# Reshaping a minibinder against a Pelagicoccus polynucleotide kinase

A tryptophan near the N-terminus, flanked by nearby leucines, was the most distinctive residue of this site on polynucleotide kinase from Pelagicoccus. The site also took in a helix bearing leucine and arginine, and a phenylalanine-proline-proline loop between glutamates. All structures and binding effects described here were computed, not measured.

Target sequence: MLNWLRNRKTTPESAAPDKAEEPQSREWIGVDLDGTLAEYHKWKGIDHIGKPIPLMKERVLNWLRDGYTIKIFTARASVPEGIAPVEKWLEKHGFPPLEVTNQKDFLMLEVWDDRAIQVVHNTGKAILRSQLNSKPKAPLLGRETAAATCEMGKMERPEDQSGKNAEKK

Starting binder, 68 residues: GMTPEERREAEEMIRFLEALLRGTRDPKERRMFEWLIRKLKEELAKGNRDQVRWLEDVAVAYYNRLVR

The predicted pose of the binder on its target:
């Protein structure tokens, strides 16, 4: 018997398993690519994807080990020629062949995306980027609180795009 | 690096995945099994204990999802 199946439960409940696990086993976490899982500074064509962001890569790899279903949730999937470069990028950087999609469904548990505004459940209240910066006005420059500070800094400058948003991602 | 027992367990996992692959017709499942087998062989040949362990954990998690 494979030792790796040792966590398999064969507890002899007097009857067949009466709990359905299909809904949980089919649920997925959406992870955006550009700016979330991969570095992004500007559009360099459908074939170019930046290098992995270390903290986000580590999260995804740990979730995969823990049995979560992960999909790459990206606008690149809105055209057919956008999918293969993402698949090659995943292979190059040690990811399994994760599904690449631009469509959510009822099985999406959550999305990780640098361009999202979180709305607090059932309240309509937003968590704004400036509130996430949570500046006791303490500068977060160069501190090791790992990954979040880099992403927050990049998200704090959307005004540079006012009036010049013709060529987004 | 890897102990003889760890190598034998990885080799057993590879054989198990190869058997699953032969019985699987779903394209997404086939791609995942093919990827797991290839990566396990590569990292085992390098003696990369941590990667082999991670791949084995991913394989078990994936298999458990399929049989439930």
């Amino acid at each position: 018997m494979l030792n790796w199946l040792r966590n398999r439960k064969t507890t002899p409940e007097s009857a067949a398993p009466d709990k359905a696990e299909e809904p949980q086993s089919r649920e997925w976490i959406g992870v955006d690519l550009d700016g979330t899982l991969a570095e992004y500074h500007k559009w360099k064509g459908i074939d170019h994807i930046g290098k992995p962001i270390p903290l986000m890569k580590e999260r995804v790899l740990n979730w995969l080990r823990d049995g979560y279903t992960i999909k790459i949730f990206t606008a690149r999937a809105s055209v057919p020629e956008g999918i293969a470069p993402v698949e090659k990028w995943l292979e190059k950087h040690g990811f399994p062949p994760l599904e690449v999609t631009n469509q959510k469904d009822f099985l999406m548990l959550e999305v990780w995306d640098d361009r999202a505004i979180q709305v607090v459940h059932n309240t309509g209240k937003a968590i704004l980027r400036s509130q996430l910066n949570s500046k006791p006005k303490a500068p977060l420059l160069g501190r090791e609180t790992a990954a979040a500070t880099c992403e927050m800094g990049k998200m704090e400058r959307p005004e540079d795009q006012s009036g010049k948003n013709a060529e987004k991602k | 690096g890897m102990t003889p027992e760890e190598r034998r367990e990885a080799e057993e996992m590879i054989r198990f995945l190869e058997a699953l692959l032969r019985g699987t017709r779903d394209p997404k499942e086939r791609r995942m099994f093919e990827w797991l087998i290839r990566k396990l062989k590569e990292e085992l040949a390098k003696g990369n204990r941590d990667q082999v362990r991670w791949l084995e954990d991913v394989a078990v998690a994936y298999y458990n999802r399929l049989v439930r």

The starting binder met the target with three helices. On the first, Glu12 and Phe16 lay against target Leu2, and Met13 against target Trp4. On the second, Met32 and Trp35 covered the target's proline loop, while Lys28 and Arg38 paired with the neighbouring glutamates. The third stretched from Trp54, beside target Leu61, to Arg65, beside target Gly67.

Each design was made from the current lead, the best design so far, and compared with it. Mutations always refer to the binder.

## 1. Ala61→Leu + Arg68→Asn

This pair was predicted to be severely damaging, and no reliable complex emerged. Binder Ala61, on helix 3, had only grazed target Leu64, Arg65 and Gly67, while the terminal Arg68 had no lasting contact. Leucine may have been too bulky for that spot, though its effect was not isolated.

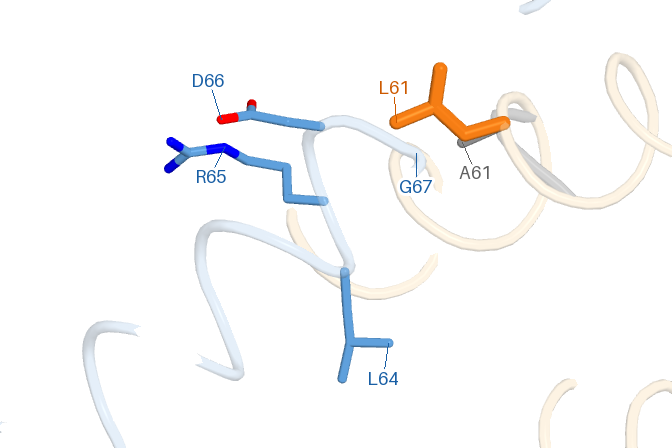
Ala61→Leu is laid onto the earlier pose near target Leu64, Arg65, Asp66 and Gly67, with the old side chain gray, the new one orange and target residues blue. Dashes in these pictures mark polar contacts in a single prediction; only those that persist from model to model count as bonds in the text.

## 2. Glu12→Val + Trp54→Tyr

The design ranked far worse than the current lead and could not be placed with confidence. Binder Glu12 had rested on target Leu2. Binder Trp54 had lain against target Leu61 and Arg65 and hydrogen-bonded to the Leu61 backbone. Tyrosine is also aromatic, but its smaller ring and differently placed donor may not have reproduced that fit.

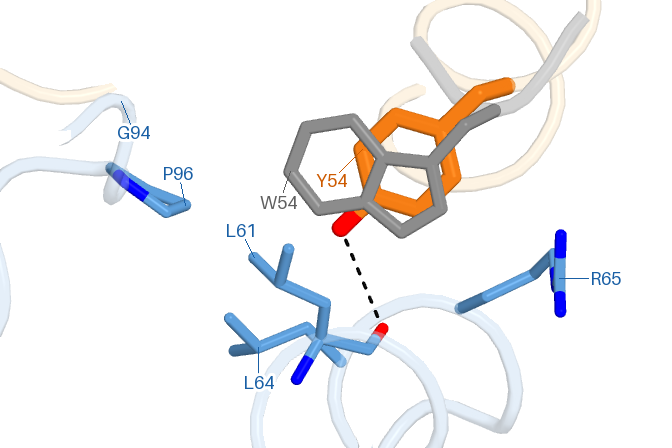
Trp54→Tyr is shown with target Leu61, Leu64, Arg65, Gly94 and Pro96.

## 3. Glu12→Leu + Arg38→Phe + Glu56→Lys + Val60→Lys

Together these mutations ranked far worse, leaving the binding mode uncertain. They removed the salt bridge from binder Arg38 to target Glu91 and put a charge where binder Val60 had met target Trp4. Either could have been costly. Binder Glu12 had also touched target Leu2, whereas Glu56 had no regular partner.

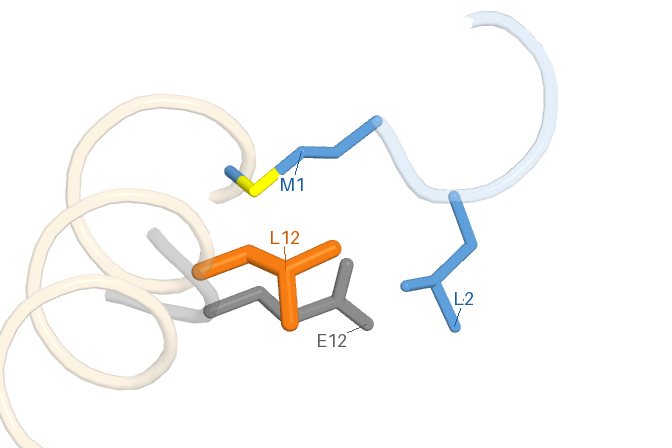
Glu12→Leu is shown beside target Met1 and Leu2.

## 4. Glu9→Ala + Arg65→Asp

This combination was predicted to be damaging. Binder Arg65 had hydrogen-bonded to target Thr69 and the backbones of Ser25 and Gly67. In a shifted pose, the aspartate instead leaned on target Arg26 and bonded to it through its own backbone. A short acid cannot supply arginine's hydrogen-bond donors, which may explain the decline. On helix 1, Ala9 also lost the glutamate's faint contact with target Asn3 and Trp4.

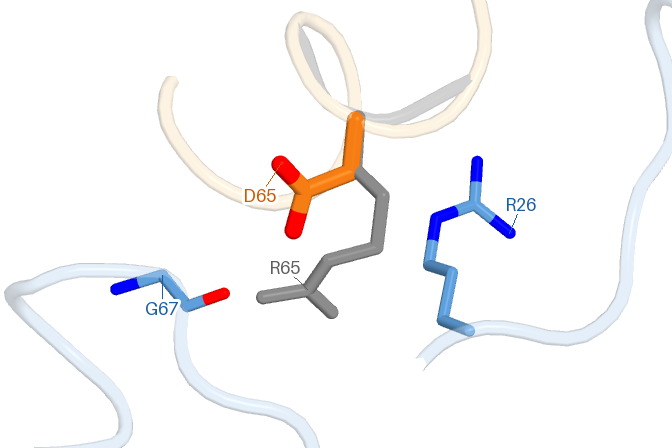
Arg65→Asp is shown near target Arg26 and Gly67, with the old binder laid onto the new pose.

## 5. Trp54→Asp + Glu56→Tyr

These helix 3 mutations were predicted to be highly damaging, with no dependable pose. Binder Glu56 had made no consistent contact, so the likelier cause was trading the broad ring of Trp54 for a small charged group beside hydrophobic target Leu61.

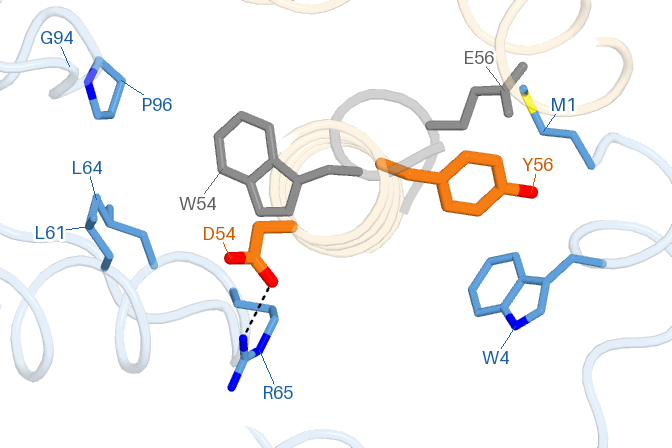
Trp54→Asp + Glu56→Tyr is shown with target residues including Met1, Trp4, Leu61 and Arg65.

## 6. Glu12→Lys + Ala61→Met

The result ranked worse than the current lead. The binder shifted, with Lys12 meeting target Trp4 where the glutamate had met Leu2, and Met61 settling against target Asp66 and Gly67. Methionine made fuller contact than alanine, but possibly at the price of displacing the binder from a better position.

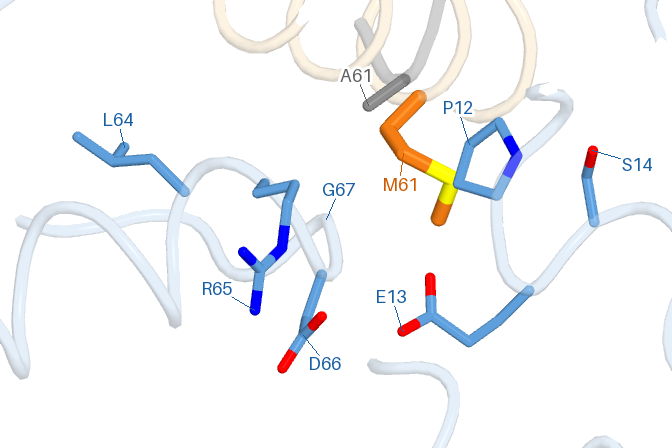
Ala61→Met is shown among target residues including Pro12, Leu64, Asp66 and Gly67.

## 7. Trp35→Leu + Asp57→Asn

This design ranked far worse, and its placement was unresolved. Binder Trp35 had covered target Phe95, Pro96 and Pro97 while hydrogen-bonding to Glu91 and the Phe95 backbone. Aromatic faces pair well with proline rings, and a leucine side chain offers neither that face nor a donor. The change at binder Asp57, which had lain against target Arg65, may also have contributed.

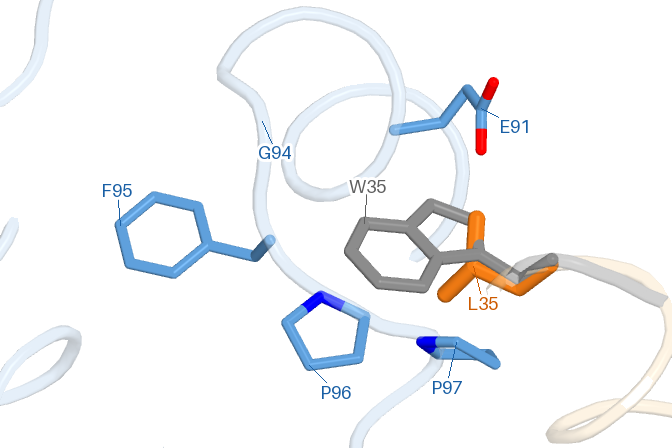
Trp35→Leu is laid onto the earlier pose beside target Glu91, Phe95, Pro96 and Pro97.

## 8. Glu12→Asp + Ala61→Val

The pair was predicted to be damaging. Binder Asp12, a carbon shorter than glutamate, no longer reached target Leu2, while Val61 sat against target Gly67. As with leucine and methionine, a larger residue at position 61 accompanied a poorer result, although always alongside another mutation.

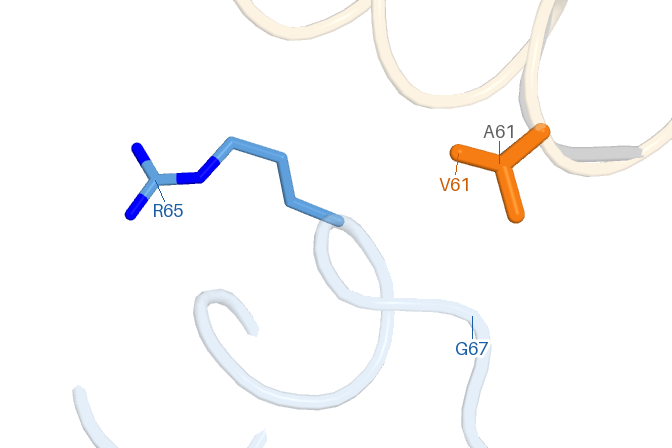
Ala61→Val is shown near target Arg65 and Gly67, with the old binder laid onto the new pose.

## 9. Arg53→Pro + Arg65→Tyr

With these mutations the binder ranked far worse and had no trustworthy pose. Tyrosine probably could not recreate the bonds from binder Arg65 to target Ser25, Gly67 and Thr69. Binder Arg53 had no stable partner, but proline lacks a backbone NH and might have disturbed helix 3 next to Trp54.

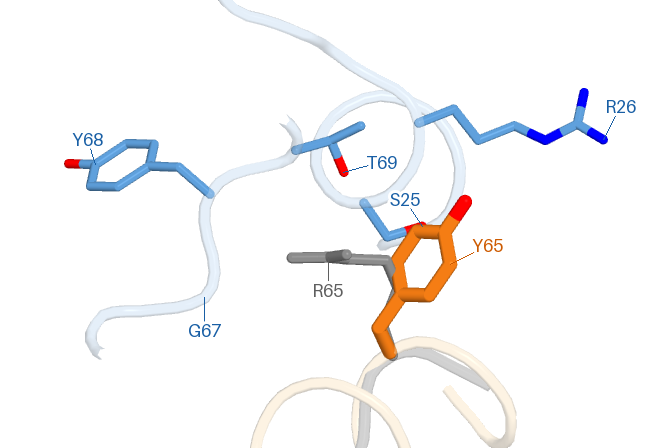
Arg65→Tyr is laid onto the earlier pose beside target Ser25, Arg26, Gly67, Tyr68 and Thr69.

## 10. Arg53→Met + Glu56→Val

This pair was predicted to be tolerated, ranking about level with the current lead. Binder position 53 remained without a regular partner. As the pose shifted, binder Val56 met target Leu2 and binder Phe16 met target Pro12. The new contacts brought no clear net gain, and the mutations were not carried forward.

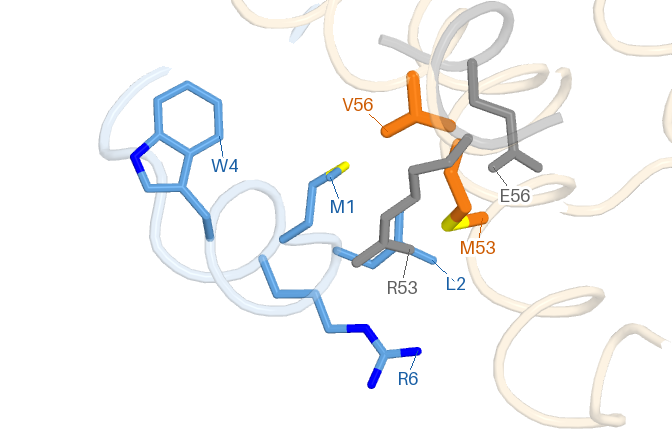
Arg53→Met + Glu56→Val is shown with target Met1, Leu2, Trp4 and Arg6.

## 11. Trp35→Arg + Ala61→Leu

The mutations were predicted to be very damaging, and no convincing complex formed. Arginine at binder position 35 could in principle pair with target Glu91, but would probably cover the proline loop less well than tryptophan. Leu61 had also appeared in design 1, so the blame could not be assigned to either alone.

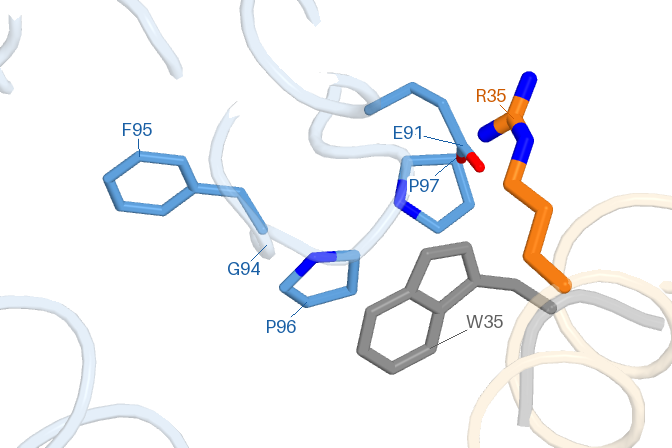
Trp35→Arg is laid onto the earlier pose near target Glu91, Phe95, Pro96 and Pro97.

## 12. Arg38→Asn + Tyr63→Phe

This variant ranked far worse, with no well-defined pose. Binder Tyr63, which had rested on target Leu5, lost only its hydroxyl. Short, neutral Asn38, however, could not keep the salt bridge to target Glu91. That loss, shared with design 3, seemed the more plausible cause.

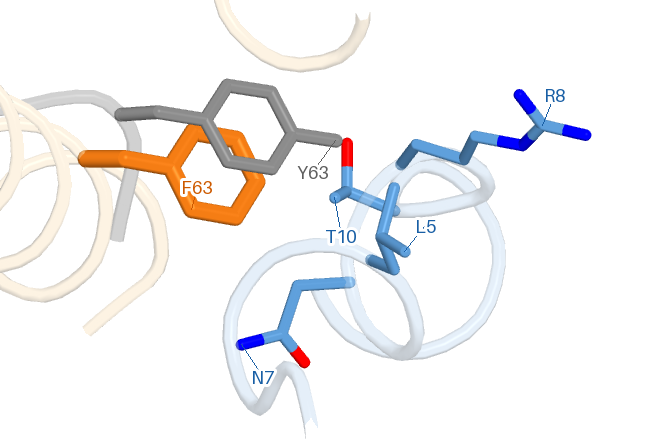
Tyr63→Phe is shown beside target Leu5, Asn7, Arg8 and Thr10.

## 13. Met32→Glu + Val67→Leu

The prediction for this pair was strongly damaging, and the binder could not be reliably positioned. Binder Met32 had lain across target Pro96 and Pro97, whereas Val67 had merely brushed target Arg8. Proline rings offer nothing to compensate a carboxylate stripped of water, making Glu32 the stronger suspect.

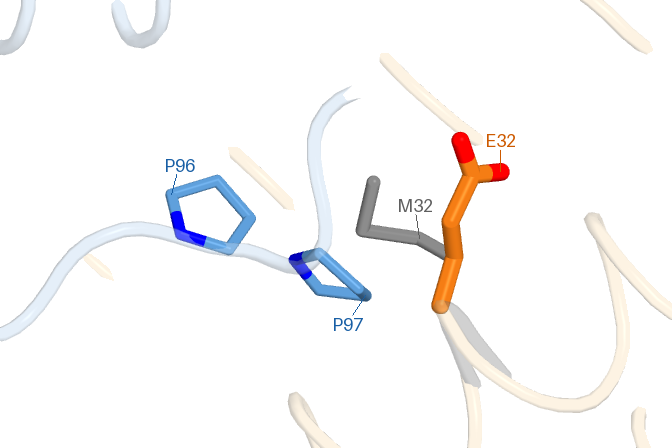
Met32→Glu is laid onto the earlier pose next to target Pro96 and Pro97.

## 14. Asn64→Lys + Arg65→Lys

This design ranked better and became the current lead. In a shifted pose, binder Lys65 kept the hydrogen bonds to target Thr69 and the Gly67 backbone. It lost the bond to target Ser25 but nestled against both Ser25 and Gly67. Binder Lys64 lightly touched target Leu5, where asparagine had no lasting contact.

Unlike aspartate or tyrosine, lysine preserved a long, positively charged donor at position 65, which may be why it fitted. The gain itself belonged to the pair.

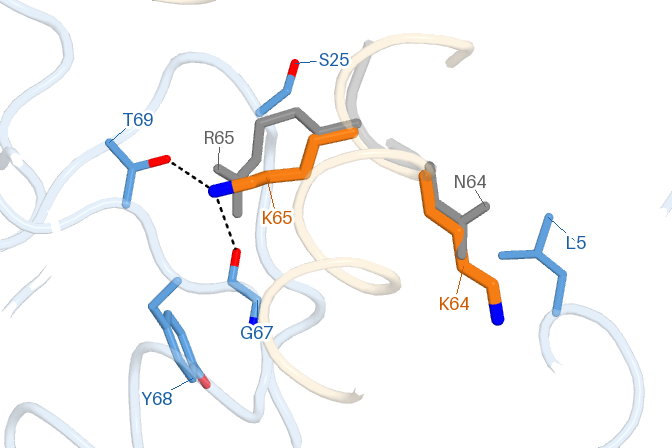
Asn64→Lys + Arg65→Lys is shown with target Leu5, Ser25, Gly67, Tyr68 and Thr69.

## 15. Trp54→Arg + Val58→Phe

Against the new lead, this design ranked far worse and lacked a credible pose. Arginine at binder position 54 removed the ring from target Leu61 and would have brought a like charge near target Arg65. Phenylalanine may also have crowded target Leu64, where binder Val58 had fitted.

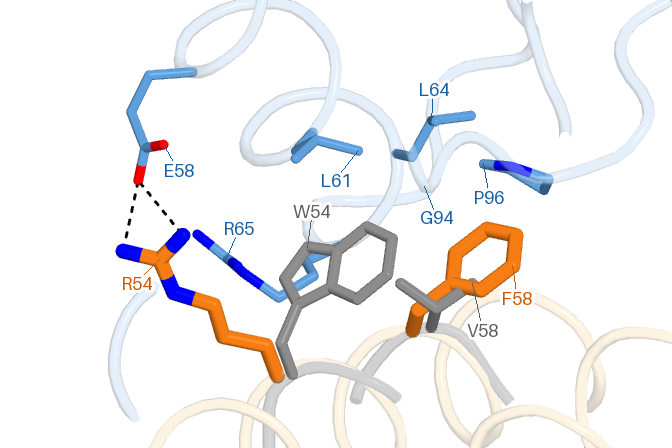
Trp54→Arg + Val58→Phe is shown among target residues including Leu61, Leu64 and Arg65.

## 16. Ala19→Ser + Asp26→Asn + Lys28→Arg + Glu29→Asn

The set was predicted to be advantageous, and all four mutations entered the current lead. Binder Arg28 kept the salt bridge to target Glu99 and also lay along that residue. The other positions had previously lacked regular partners. Now Ser19 on helix 1 met target Pro12, the backbone of loop residue Asn26 hydrogen-bonded to target Asp18, and Asn29 on helix 2 grazed the same aspartate.

The pose shifted too, bringing binder Lys65 against target Arg26, with a backbone hydrogen bond, and binder Leu66 against target Pro17. Removing two negative charges may have eased the approach to target Asp18, though no design tested that separately.

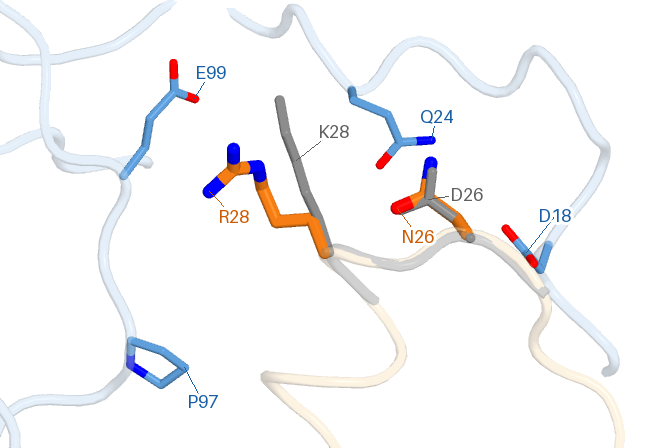
Asp26→Asn + Lys28→Arg is shown near target Asp18, Gln24, Pro97 and Glu99, with the old binder laid onto the new pose.

## 17. Arg28→Gln + Trp35→Arg + Arg38→Gln + Asp57→Gly

These mutations were predicted to be severely damaging, leaving no reliable binding mode. The glutamines removed the salt bridges to target Glu99 and Glu91, while Arg35 took the aromatic cover from the target's proline loop. Gly57 gave up the side chain that had met target Arg65 and may have loosened helix 3. Any of these losses could have mattered.

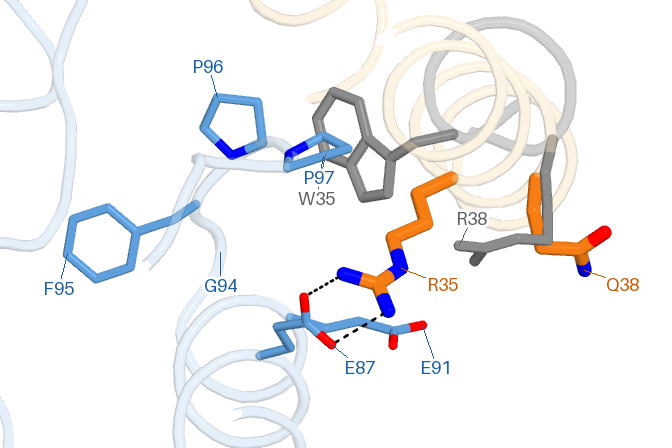
Trp35→Arg + Arg38→Gln is shown with target residues including Glu87, Glu91, Phe95 and Pro97.

## 18. Met13→Phe + Glu56→Ile

The design ranked better, and both mutations were kept. In the current lead, binder Met13 had lost its original contact with target Trp4. Phe13 restored it, plausibly because a rigid aromatic ring suited the indole. Binder Ile56 rested on target Met1 as the glutamate had, but offered a more hydrophobic surface. Elsewhere, binder Asn26 gained contact with target Ala20 and a hydrogen bond to its backbone, and binder Asn29 closed on target Asp18. Neither mutation could be credited alone.

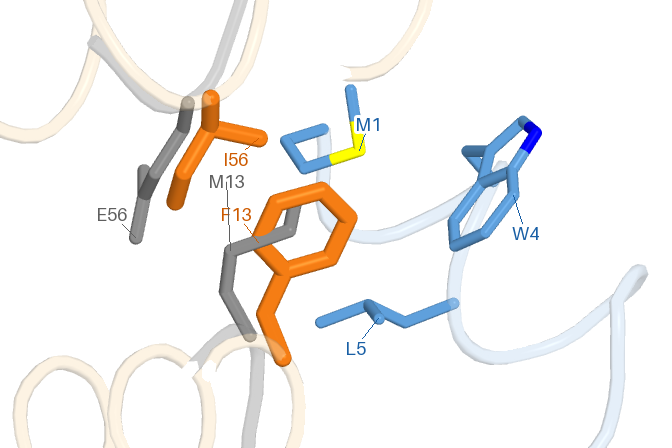
Met13→Phe + Glu56→Ile is shown beside target Met1, Trp4 and Leu5.

## The final design and what this target wants

Design 18 was the best overall, combining its mutations with those of designs 14 and 16. It ranked far better than the start, and its interface was predicted with confidence.

Final sequence: GMTPEERREAEEFIRFLESLLRGTRNPRNRRMFEWLIRKLKEELAKGNRDQVRWLIDVAVAYYKKLVR

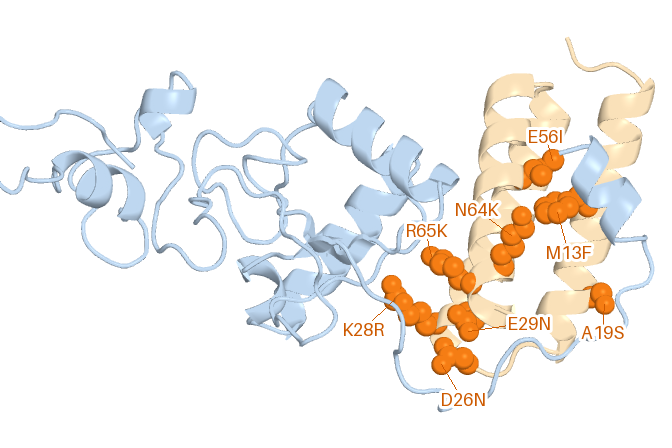
The whole final complex is shown with the target pale blue, the binder pale orange and side chains that differ from the start as orange spheres.

The predictions favored a binder anchored by Trp35 over target Phe95, Pro96 and Pro97, and by Trp54 against target Leu61 and Arg65, with nonpolar Met32 and Val58 alongside. Around the proline loop they favored positive charge: binder Arg28, Arg31 and Arg38 paired with target Glu99, Glu87 and Glu91, respectively.

At the target's N-terminus, they favored hydrophobic side chains, with binder Phe13, Phe16, Val60 and Tyr63 gathered around target Trp4 and Ile56 on target Met1. Neutral amides at binder positions 26 and 29 appeared to suit target Asp18, as did a long cationic donor at position 65 beside target Gly67 and Thr69.

The predictions argued against replacing either tryptophan, removing the charge at binder position 38, adding charge at 32 or 60, enlarging Ala61, changing Glu12, or placing aspartate or tyrosine at 65. Because every design carried several mutations, each of these preferences remained an inference from combined changes.